# Side-chain swaps in a nanobody against ribonuclease VapC

A single phenylalanine supplied the only aromatic ring at the site studied on the bacterial ribonuclease VapC. Around it lay a mostly helical surface of leucines, arginines and other small or polar residues. All structures were computed, so every effect on binding described here is a prediction rather than a measurement.

Target sequence: MKYMDASALVPLIVAEPGSRLAQAWLLEDDHVVTWAWTRTEITSAIERRAREGALTRRQRRTVLDRLRSFAAGWDEVIDVLSVRARANAVLARHPLRAADAGQLGAALLVNEQLSDPLVFLCLDQRLSDAAEREGLGVADTGD

Starting nanobody: QVQLQESGGGLVQPGGSLRLSCAASGTILEFTLVGWYRQAPGKERELVASILNEDIKLYAESVEGRFTISRDNVKNTLYLQMNSLKPEDTAMYYCRDVFRNSWGQGTQVTVSS

Co-folded model of the target and the binder:
Amino acid sequence: MKYMDASALVPLIVAEPGSRLAQAWLLEDDHVVTWAWTRTEITSAIERRAREGALTRRQRRTVLDRLRSFAAGWDEVIDVLSVRARANAVLARHPLRAADAGQLGAALLVNEQLSDPLVFLCLDQRLSDAAEREGLGVADTGD
Amino acid sequence: QVQLQESGGGLVQPGGSLRLSCAASGTILEFTLVGWYRQAPGKERELVASILNEDIKLYAESVEGRFTISRDNVKNTLYLQMNSLKPEDTAMYYCRDVFRNSWGQGTQVTVSS
């Protein structure tokens, strides 16, 4: 079981830099935990690419169908108020954007129920550093 | 309900070739991460190859350069072309829809002289 941030999930839906690493993470352990809002963040990323002309109308449909297929298998944290409380606390300790703090807060909520540190997977080094400082496991990116 | 049906396994001599097929229903392979796994007797099941799209494929180190994964989106079928087969490739081969965590029943590949 691993927590996957939106940045780790987008490359599995839209082929881009980081797709090979994200695929390797998923194939190693296919039990994805994420947050209820993650799907909205990914949808935002898809629609932005479509508006910018980076996706054709057909490609946009394919990518949205891929998101639906993938998200059907996630375990999602849905206790938004508990996530918010933890997100607010991590913002006081780390220079994070609100969306990143939400992801980290959701992961910390799940981690409290585990005996071993939950692994937190993302492609953003600042967020990864914050996750590690909060006591979560992080991936070795190899370089 | 996802159904994955493997075929194309069999007995082959070392250095030979086989092409495995996996016909899918209840899922659209273009919209998922799909791959081949294998399990030799007494060993754990291991990844052989996976494909997200034509640009994003992964291979186990032991098969790279010898095996090729591909997908026909019109037929909704996954393939594994296995060349230069070795006795170590002897295993039951499984198709998997990773996003749905669904497995086929497997097809046996046996490489022996």

Residues are numbered sequentially along each chain, not by an antibody scheme. Every swap was in the nanobody, and each candidate was built from and compared with the current lead, initially the starting design.

## Asp55Ser and Phe99Trp

Asp55 in CDR2 only grazed target Arg20, while Phe99 in CDR3 packed against target Arg66 and Phe70. With serine and tryptophan in their places, the candidate was predicted to bind much worse. No reliable pose emerged. Since Asp55 made so little contact, a poor fit of the larger tryptophan ring was the likelier cause.

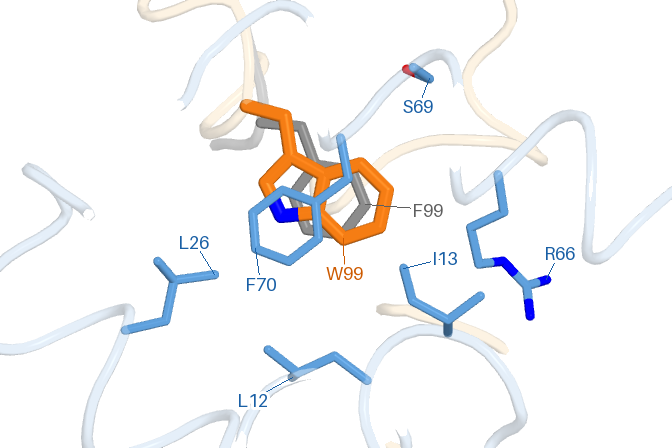
Phe99Trp is shown near target Leu26, Arg66 and Phe70, with the old side chain gray, the new one orange and target residues blue. Here and below, any dashes link polar atoms that lie close in one sampled model; only those that persist from model to model count as bonds in the text.

## Leu52Val and Phe99Asp

Leu52 in CDR2 brushed target Pro11, Leu12, Gln23 and Arg66, and Phe99 lay against target Arg66 and Phe70. Predicted affinity fell sharply, and the nanobody could not be placed with confidence. A short, charged aspartate was probably a poor substitute for a ring beside target Phe70, even with an arginine nearby.

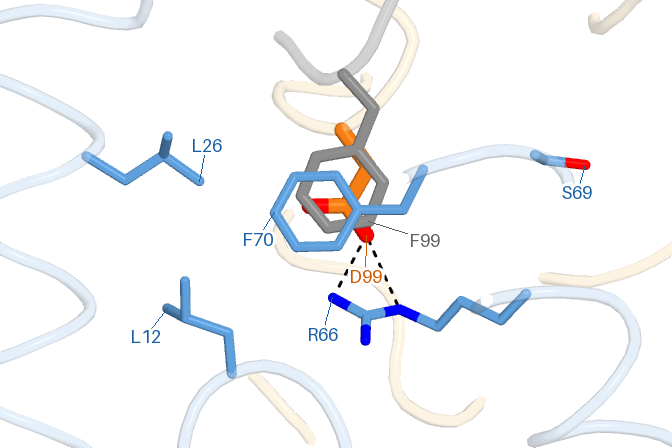
Phe99Asp is shown near target Leu26, Arg66 and Phe70.

## Leu33Phe and Arg96Leu

Leu33 in CDR1 rested on target Gln23, and Arg96 in CDR3 formed a salt bridge with target Asp30. This candidate was expected to be a weaker binder, and its pose was uncertain. Leucine cannot form that salt bridge, although added bulk at position 33 may also have mattered.

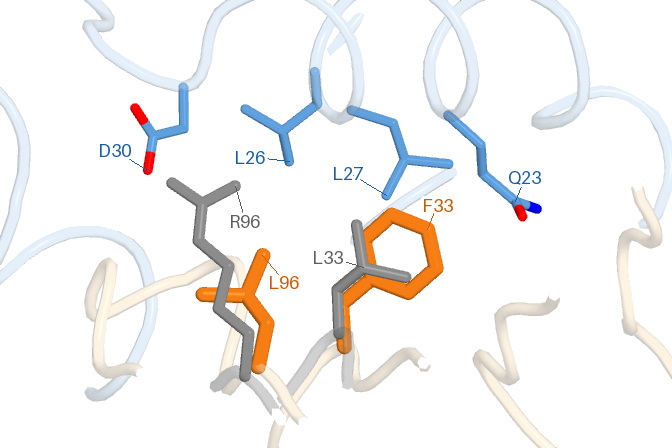
Leu33Phe and Arg96Leu are shown with target Gln23, Leu26, Leu27 and Asp30.

## Glu30Tyr and Phe99Asn

Nanobody Glu30 in CDR1 hydrogen-bonded through its backbone to target Arg66, which Phe99 also touched along with target Phe70. Predicted binding was greatly reduced, with no dependable model of the complex. Tyrosine could in principle keep a backbone bond, so suspicion fell mainly on asparagine, which offers little nonpolar surface.

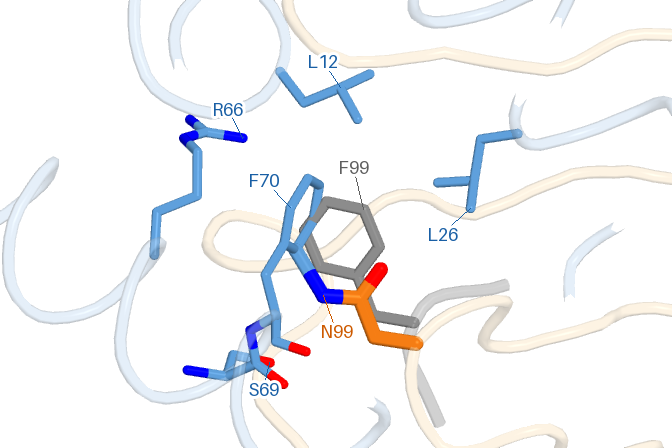
Phe99Asn is shown beside target Leu26, Arg66 and Phe70.

## Ser50Gly and Leu58Arg

In CDR2, Ser50 hydrogen-bonded to target Gln23, and Leu58 packed on target Gln23 and Ala24. The pair of swaps gave a much lower predicted affinity and no settled pose. Arginine may have disrupted the packing while bringing a positive charge near target Arg20. Glycine also removed a hydroxyl and could have loosened the backbone.

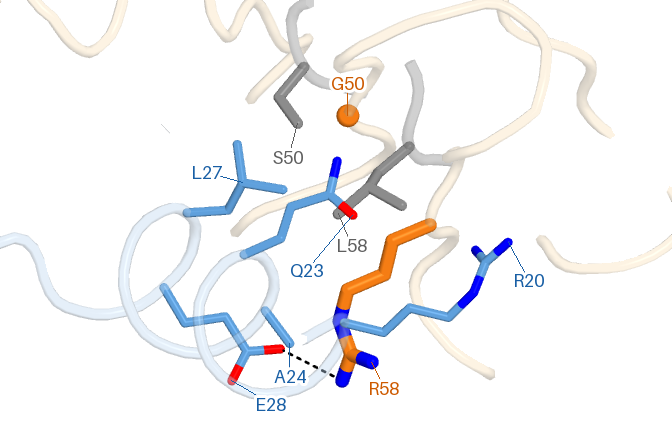
Ser50Gly and Leu58Arg are shown with target Arg20, Gln23, Ala24 and Leu27.

## Leu33Asp and Leu52Phe

Leu33 packed on target Gln23, whereas Leu52 made only glancing contacts around target Leu12 and Gln23. Predicted binding was essentially unchanged, and the starting design remained the current lead.

The nanobody shifted on the surface. Asp33 formed a salt bridge with target Arg66, Phe52 skimmed target Ser19 and Gln23, and nanobody Asn53 settled on target Ala15. Ser50 lost its hydrogen bond to target Gln23, so gains and losses appeared to cancel.

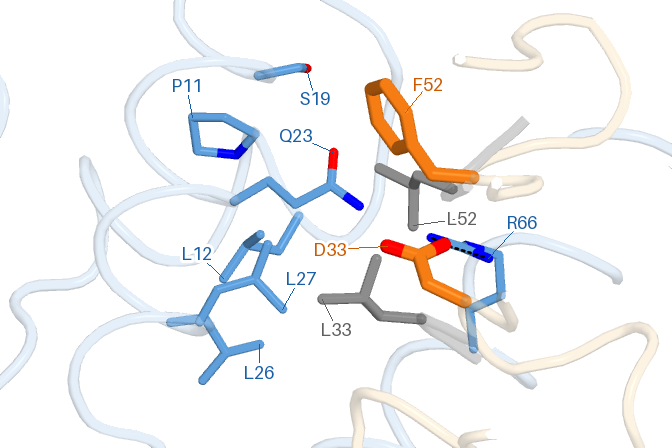
Leu33Asp and Leu52Phe are shown with target Ser19, Gln23 and Arg66.

## Glu30Thr and Ile56Ala

Nanobody Glu30 made its backbone bond to target Arg66, and Ile56 in CDR2 covered target Ser19 and Arg20. The candidate was predicted to bind worse, and its position on the target was unresolved. Alanine probably gave up useful packing against the arginine's aliphatic stem, though an effect of threonine could not be excluded.

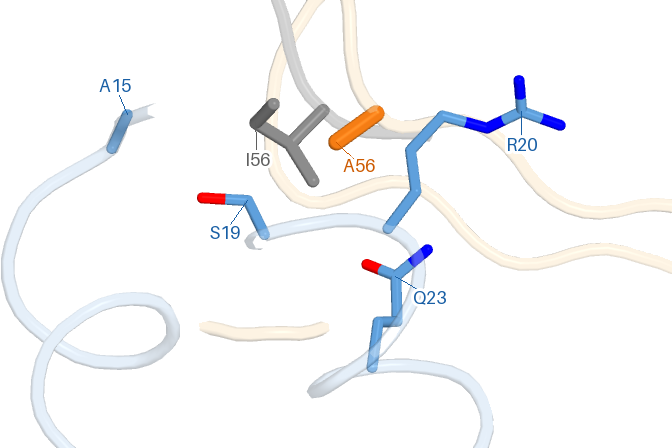
Ile56Ala is shown near target Ala15, Ser19, Arg20 and Gln23.

## Leu52Thr and Phe99Val

Leu52 lightly touched target Pro11, Leu12, Gln23 and Arg66, while Phe99 packed on target Arg66 and Phe70. Predicted affinity decreased steeply, and no trustworthy pose was found. Valine is nonpolar but short, which suggested that position 99 needed reach more than hydrophobicity alone.

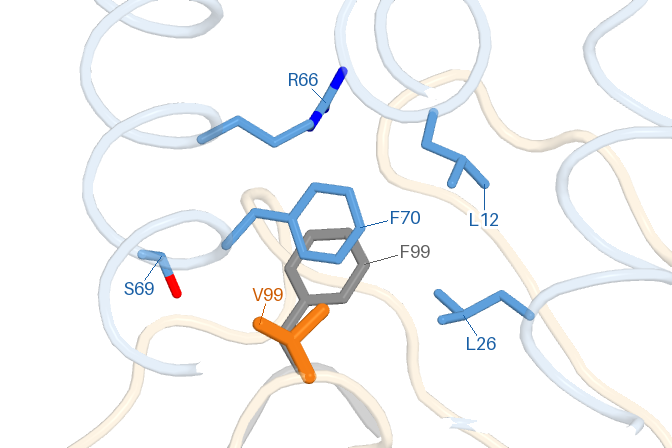
Phe99Val, laid onto the earlier design's pose, is shown near target Leu26, Arg66 and Phe70.

## Phe31Leu and Asn101Ser

Phe31 in CDR1 lay on target Thr62 and Asp65, and Asn101 in CDR3 scarcely reached target Asp30. This candidate was predicted to bind better and became the current lead, carrying both swaps forward.

Leu31 kept the contact with target Asp65 but not Thr62, and Ser101 hydrogen-bonded to target Asp30. A hydroxyl is a good donor to a carboxylate, and the smaller leucine may have fitted more easily. Their separate contributions were unknown.

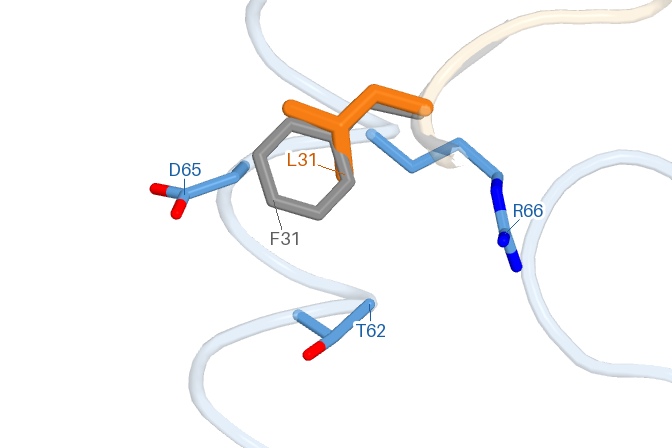
Phe31Leu is shown with target Thr62, Asp65 and Arg66.

## Phe99Leu and Ser101Ala

In the current lead, Phe99 spanned target Leu26, Arg66 and Phe70, and Ser101 bonded to target Asp30. The result was expected to be a far weaker binder. Leu99 retained only target Phe70, and Ala101, lacking a hydroxyl, made no stable contact. Both losses plausibly contributed.

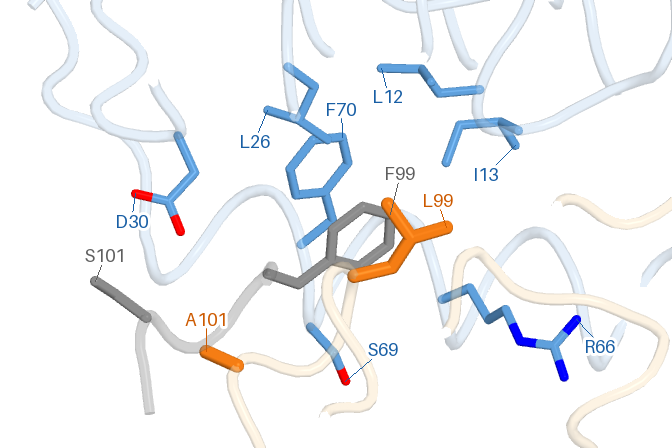
Phe99Leu and Ser101Ala are shown with target Leu26, Asp30, Arg66 and Phe70.

## Asp55Glu and Phe99Leu

Asp55 sat at the fringe of target Arg20, and Phe99 packed on target Leu26, Arg66 and Phe70. Predicted affinity was much lower. Glu55 merely brushed target Ala15 and Arg20, while Leu99 again reached only target Phe70. Because Ser101 was retained and the other swap was conservative, the lost coverage at position 99 was the most likely explanation.

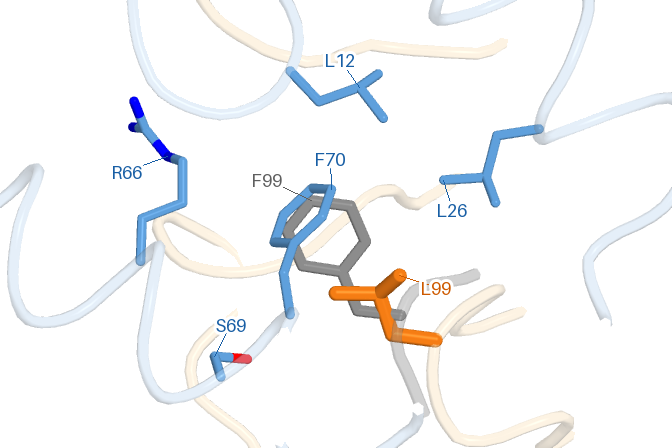
Phe99Leu is shown with target Leu12, Leu26, Arg66 and Phe70.

## Ile28Asp and Asn53Val

Ile28 in CDR1 had no consistent contact with the target, and Asn53 in CDR2 just touched target Ala15. Predicted affinity increased greatly, and both swaps entered the current lead.

Val53 packed on target Ala15 and Arg66, while Asp28 still made no steady contact. Elsewhere, nanobody Leu31 gained target Arg66, Leu33 gained target Leu26 and Glu54 gained target Ala15, although Phe99 left target Arg66. A nonpolar valine probably suited the surface around target Ala15 and seated the loops more closely, but an indirect effect of Asp28 remained possible.

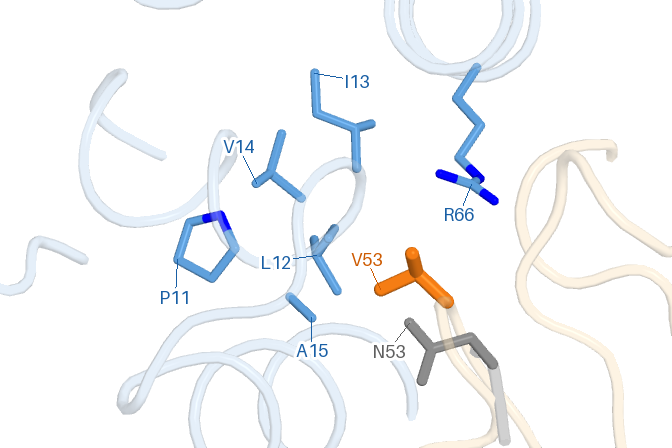
Asn53Val is shown with target Leu12, Val14, Ala15 and Arg66.

## Leu31Phe and Leu58Ile

Leu31 packed on target Asp65 and Arg66, and Leu58 on target Arg20, Gln23 and Ala24. Predicted binding was reduced. The restored Phe31 added target Thr62, and Ile58 kept the same partners, so the contacts did not explain the decline. Ring bulk or isoleucine's branching near the backbone may have worsened the fit.

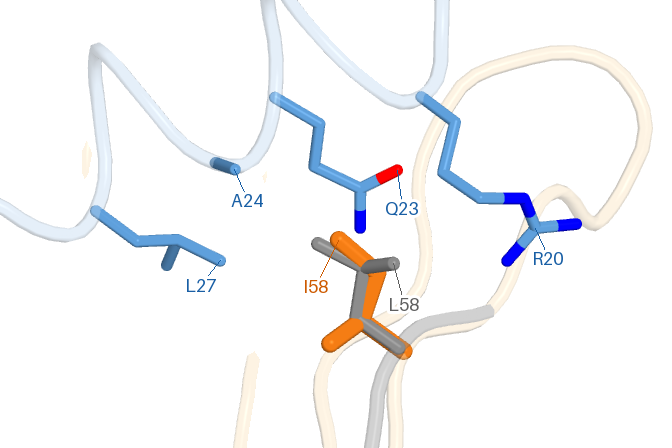
Leu58Ile is shown with target Arg20, Gln23, Ala24 and Leu27.

## Leu52Tyr and Phe99Arg

Leu52 now packed on target Leu12 and Gln23, and Phe99 on target Leu26 and Phe70. Predicted affinity stayed about the same, and neither swap was kept.

Tyr52 retained its packing, reached target Arg66 and hydrogen-bonded to the backbone of target Leu12. Arg99 covered target Leu26, Phe70 and Gly73 and bonded to the Phe70 backbone. Nanobody Val53 gained target Leu12 and Val14, and the Ile56 backbone bonded to target Gln23. However, Ile56 left target Ala15, Val98 left target Leu26, and Ser101 lost its bond to target Asp30. Arginine's long stem and flat tip may have stood in for the ring, or Tyr52 may have masked a cost.

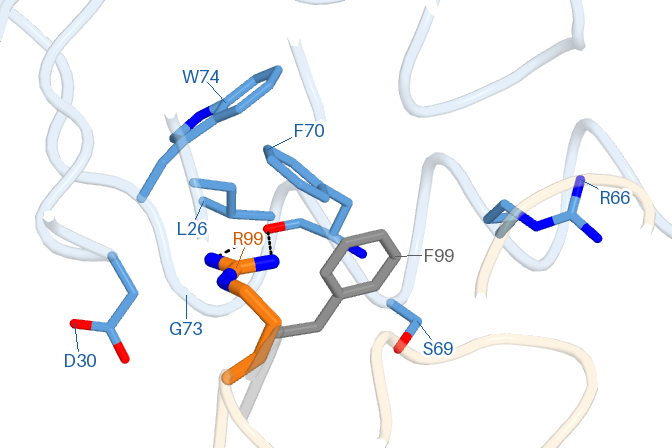
Phe99Arg is shown with target Leu26, Phe70 and Gly73.

## Ser50Ala and Leu52Gly

Ser50 hydrogen-bonded to target Gln23 and touched target Leu27, while Leu52 lay on target Leu12 and Gln23. Predicted binding was improved, and the candidate became the current lead with both swaps.

Ala50 kept only the contact with target Leu27, and Gly52 hardly touched target Gln23. Nanobody Val53, however, extended onto target Leu12 and Val14, and framework Tyr37 hydrogen-bonded to the backbone of target Leu27. The smaller residues may have let their neighbors approach more closely. Tyrosine at 52 had accompanied similar Val53 contacts, so size alone was probably not decisive.

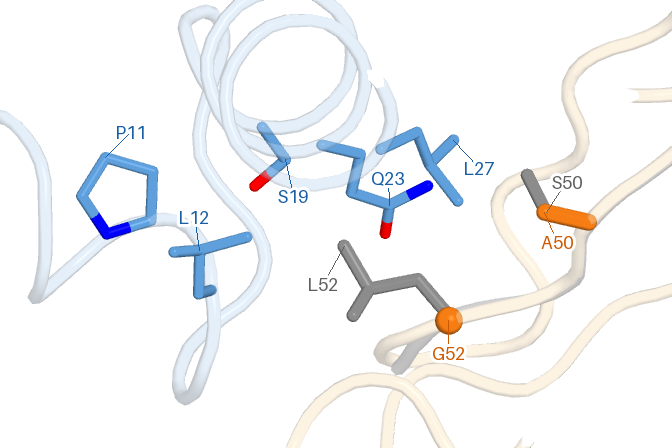
Ser50Ala and Leu52Gly are shown with target Leu12, Gln23 and Leu27.

## Leu33Phe and Phe99Lys

Leu33 packed on target Gln23, Leu26 and Leu27, and Phe99 on target Leu12, Leu26 and Phe70. The candidate was expected to be a weaker binder.

Phe33 added target Phe70 and nanobody Val98 gained target Leu27, but Lys99 held only target Phe70. The hydrogen bonds from Tyr37 and Ser101 disappeared, and Leu58 left target Ala24. Lysine, lacking the flat surface of phenylalanine or arginine, probably covered the patch poorly, and Phe33 may have displaced neighboring contacts.

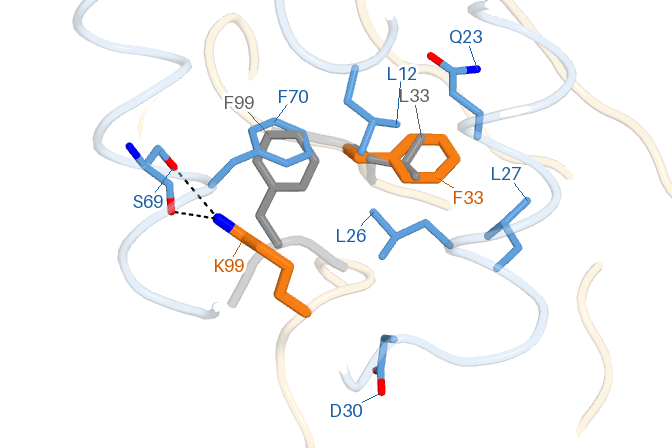
Leu33Phe and Phe99Lys are shown with target Leu12, Gln23, Leu26, Leu27 and Phe70.

## The final design

The best design overall carried Ile28Asp, Phe31Leu, Ser50Ala, Leu52Gly, Asn53Val and Asn101Ser. It was predicted to bind much better than the starting nanobody, and its interface was modeled with confidence.

Final nanobody: QVQLQESGGGLVQPGGSLRLSCAASGTDLELTLVGWYRQAPGKERELVAAIGVEDIKLYAESVEGRFTISRDNVKNTLYLQMNSLKPEDTAMYYCRDVFRSSWGQGTQVTVSS

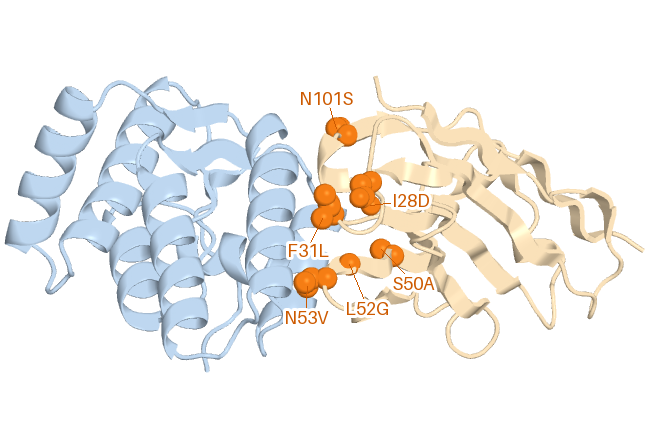
The whole final complex is shown with the target pale blue, the nanobody pale orange and the side chains that differ from the start as orange spheres.

## What the predictions favored at this site

The predictions favored broad nonpolar coverage. Nanobody Phe99 bridged target Leu12, Leu26 and Phe70, while Val53 covered the target loop and helix end from Leu12 to Ala15. Nanobody Leu33, Leu47, Ala50, Ile56, Leu58 and Val98 together lined target Arg20, Gln23, Ala24, Leu26 and Leu27. Leucine was favored at nanobody position 31, against target Asp65 and Arg66, as was the compact pairing of Ala50 and Gly52.

Polar contacts complemented this packing. Target Asp30 took a salt bridge from Arg96 and a hydrogen bond from Ser101, and the backbone of target Leu27 bonded to Tyr37. The nanobody backbone bonded to target Arg66 at position 30, Gln23 at 53 and 56, and Arg20 at 57.

The predictions argued most consistently against replacing Phe99 with a smaller residue, lysine or tryptophan; only the candidate with arginine there broke even. They also disfavored candidates with phenylalanine at 33, alanine at 56, a replacement for Leu58, or the loss of either partner of target Asp30. Because every candidate paired two swaps, these preferences for individual positions remained inferences.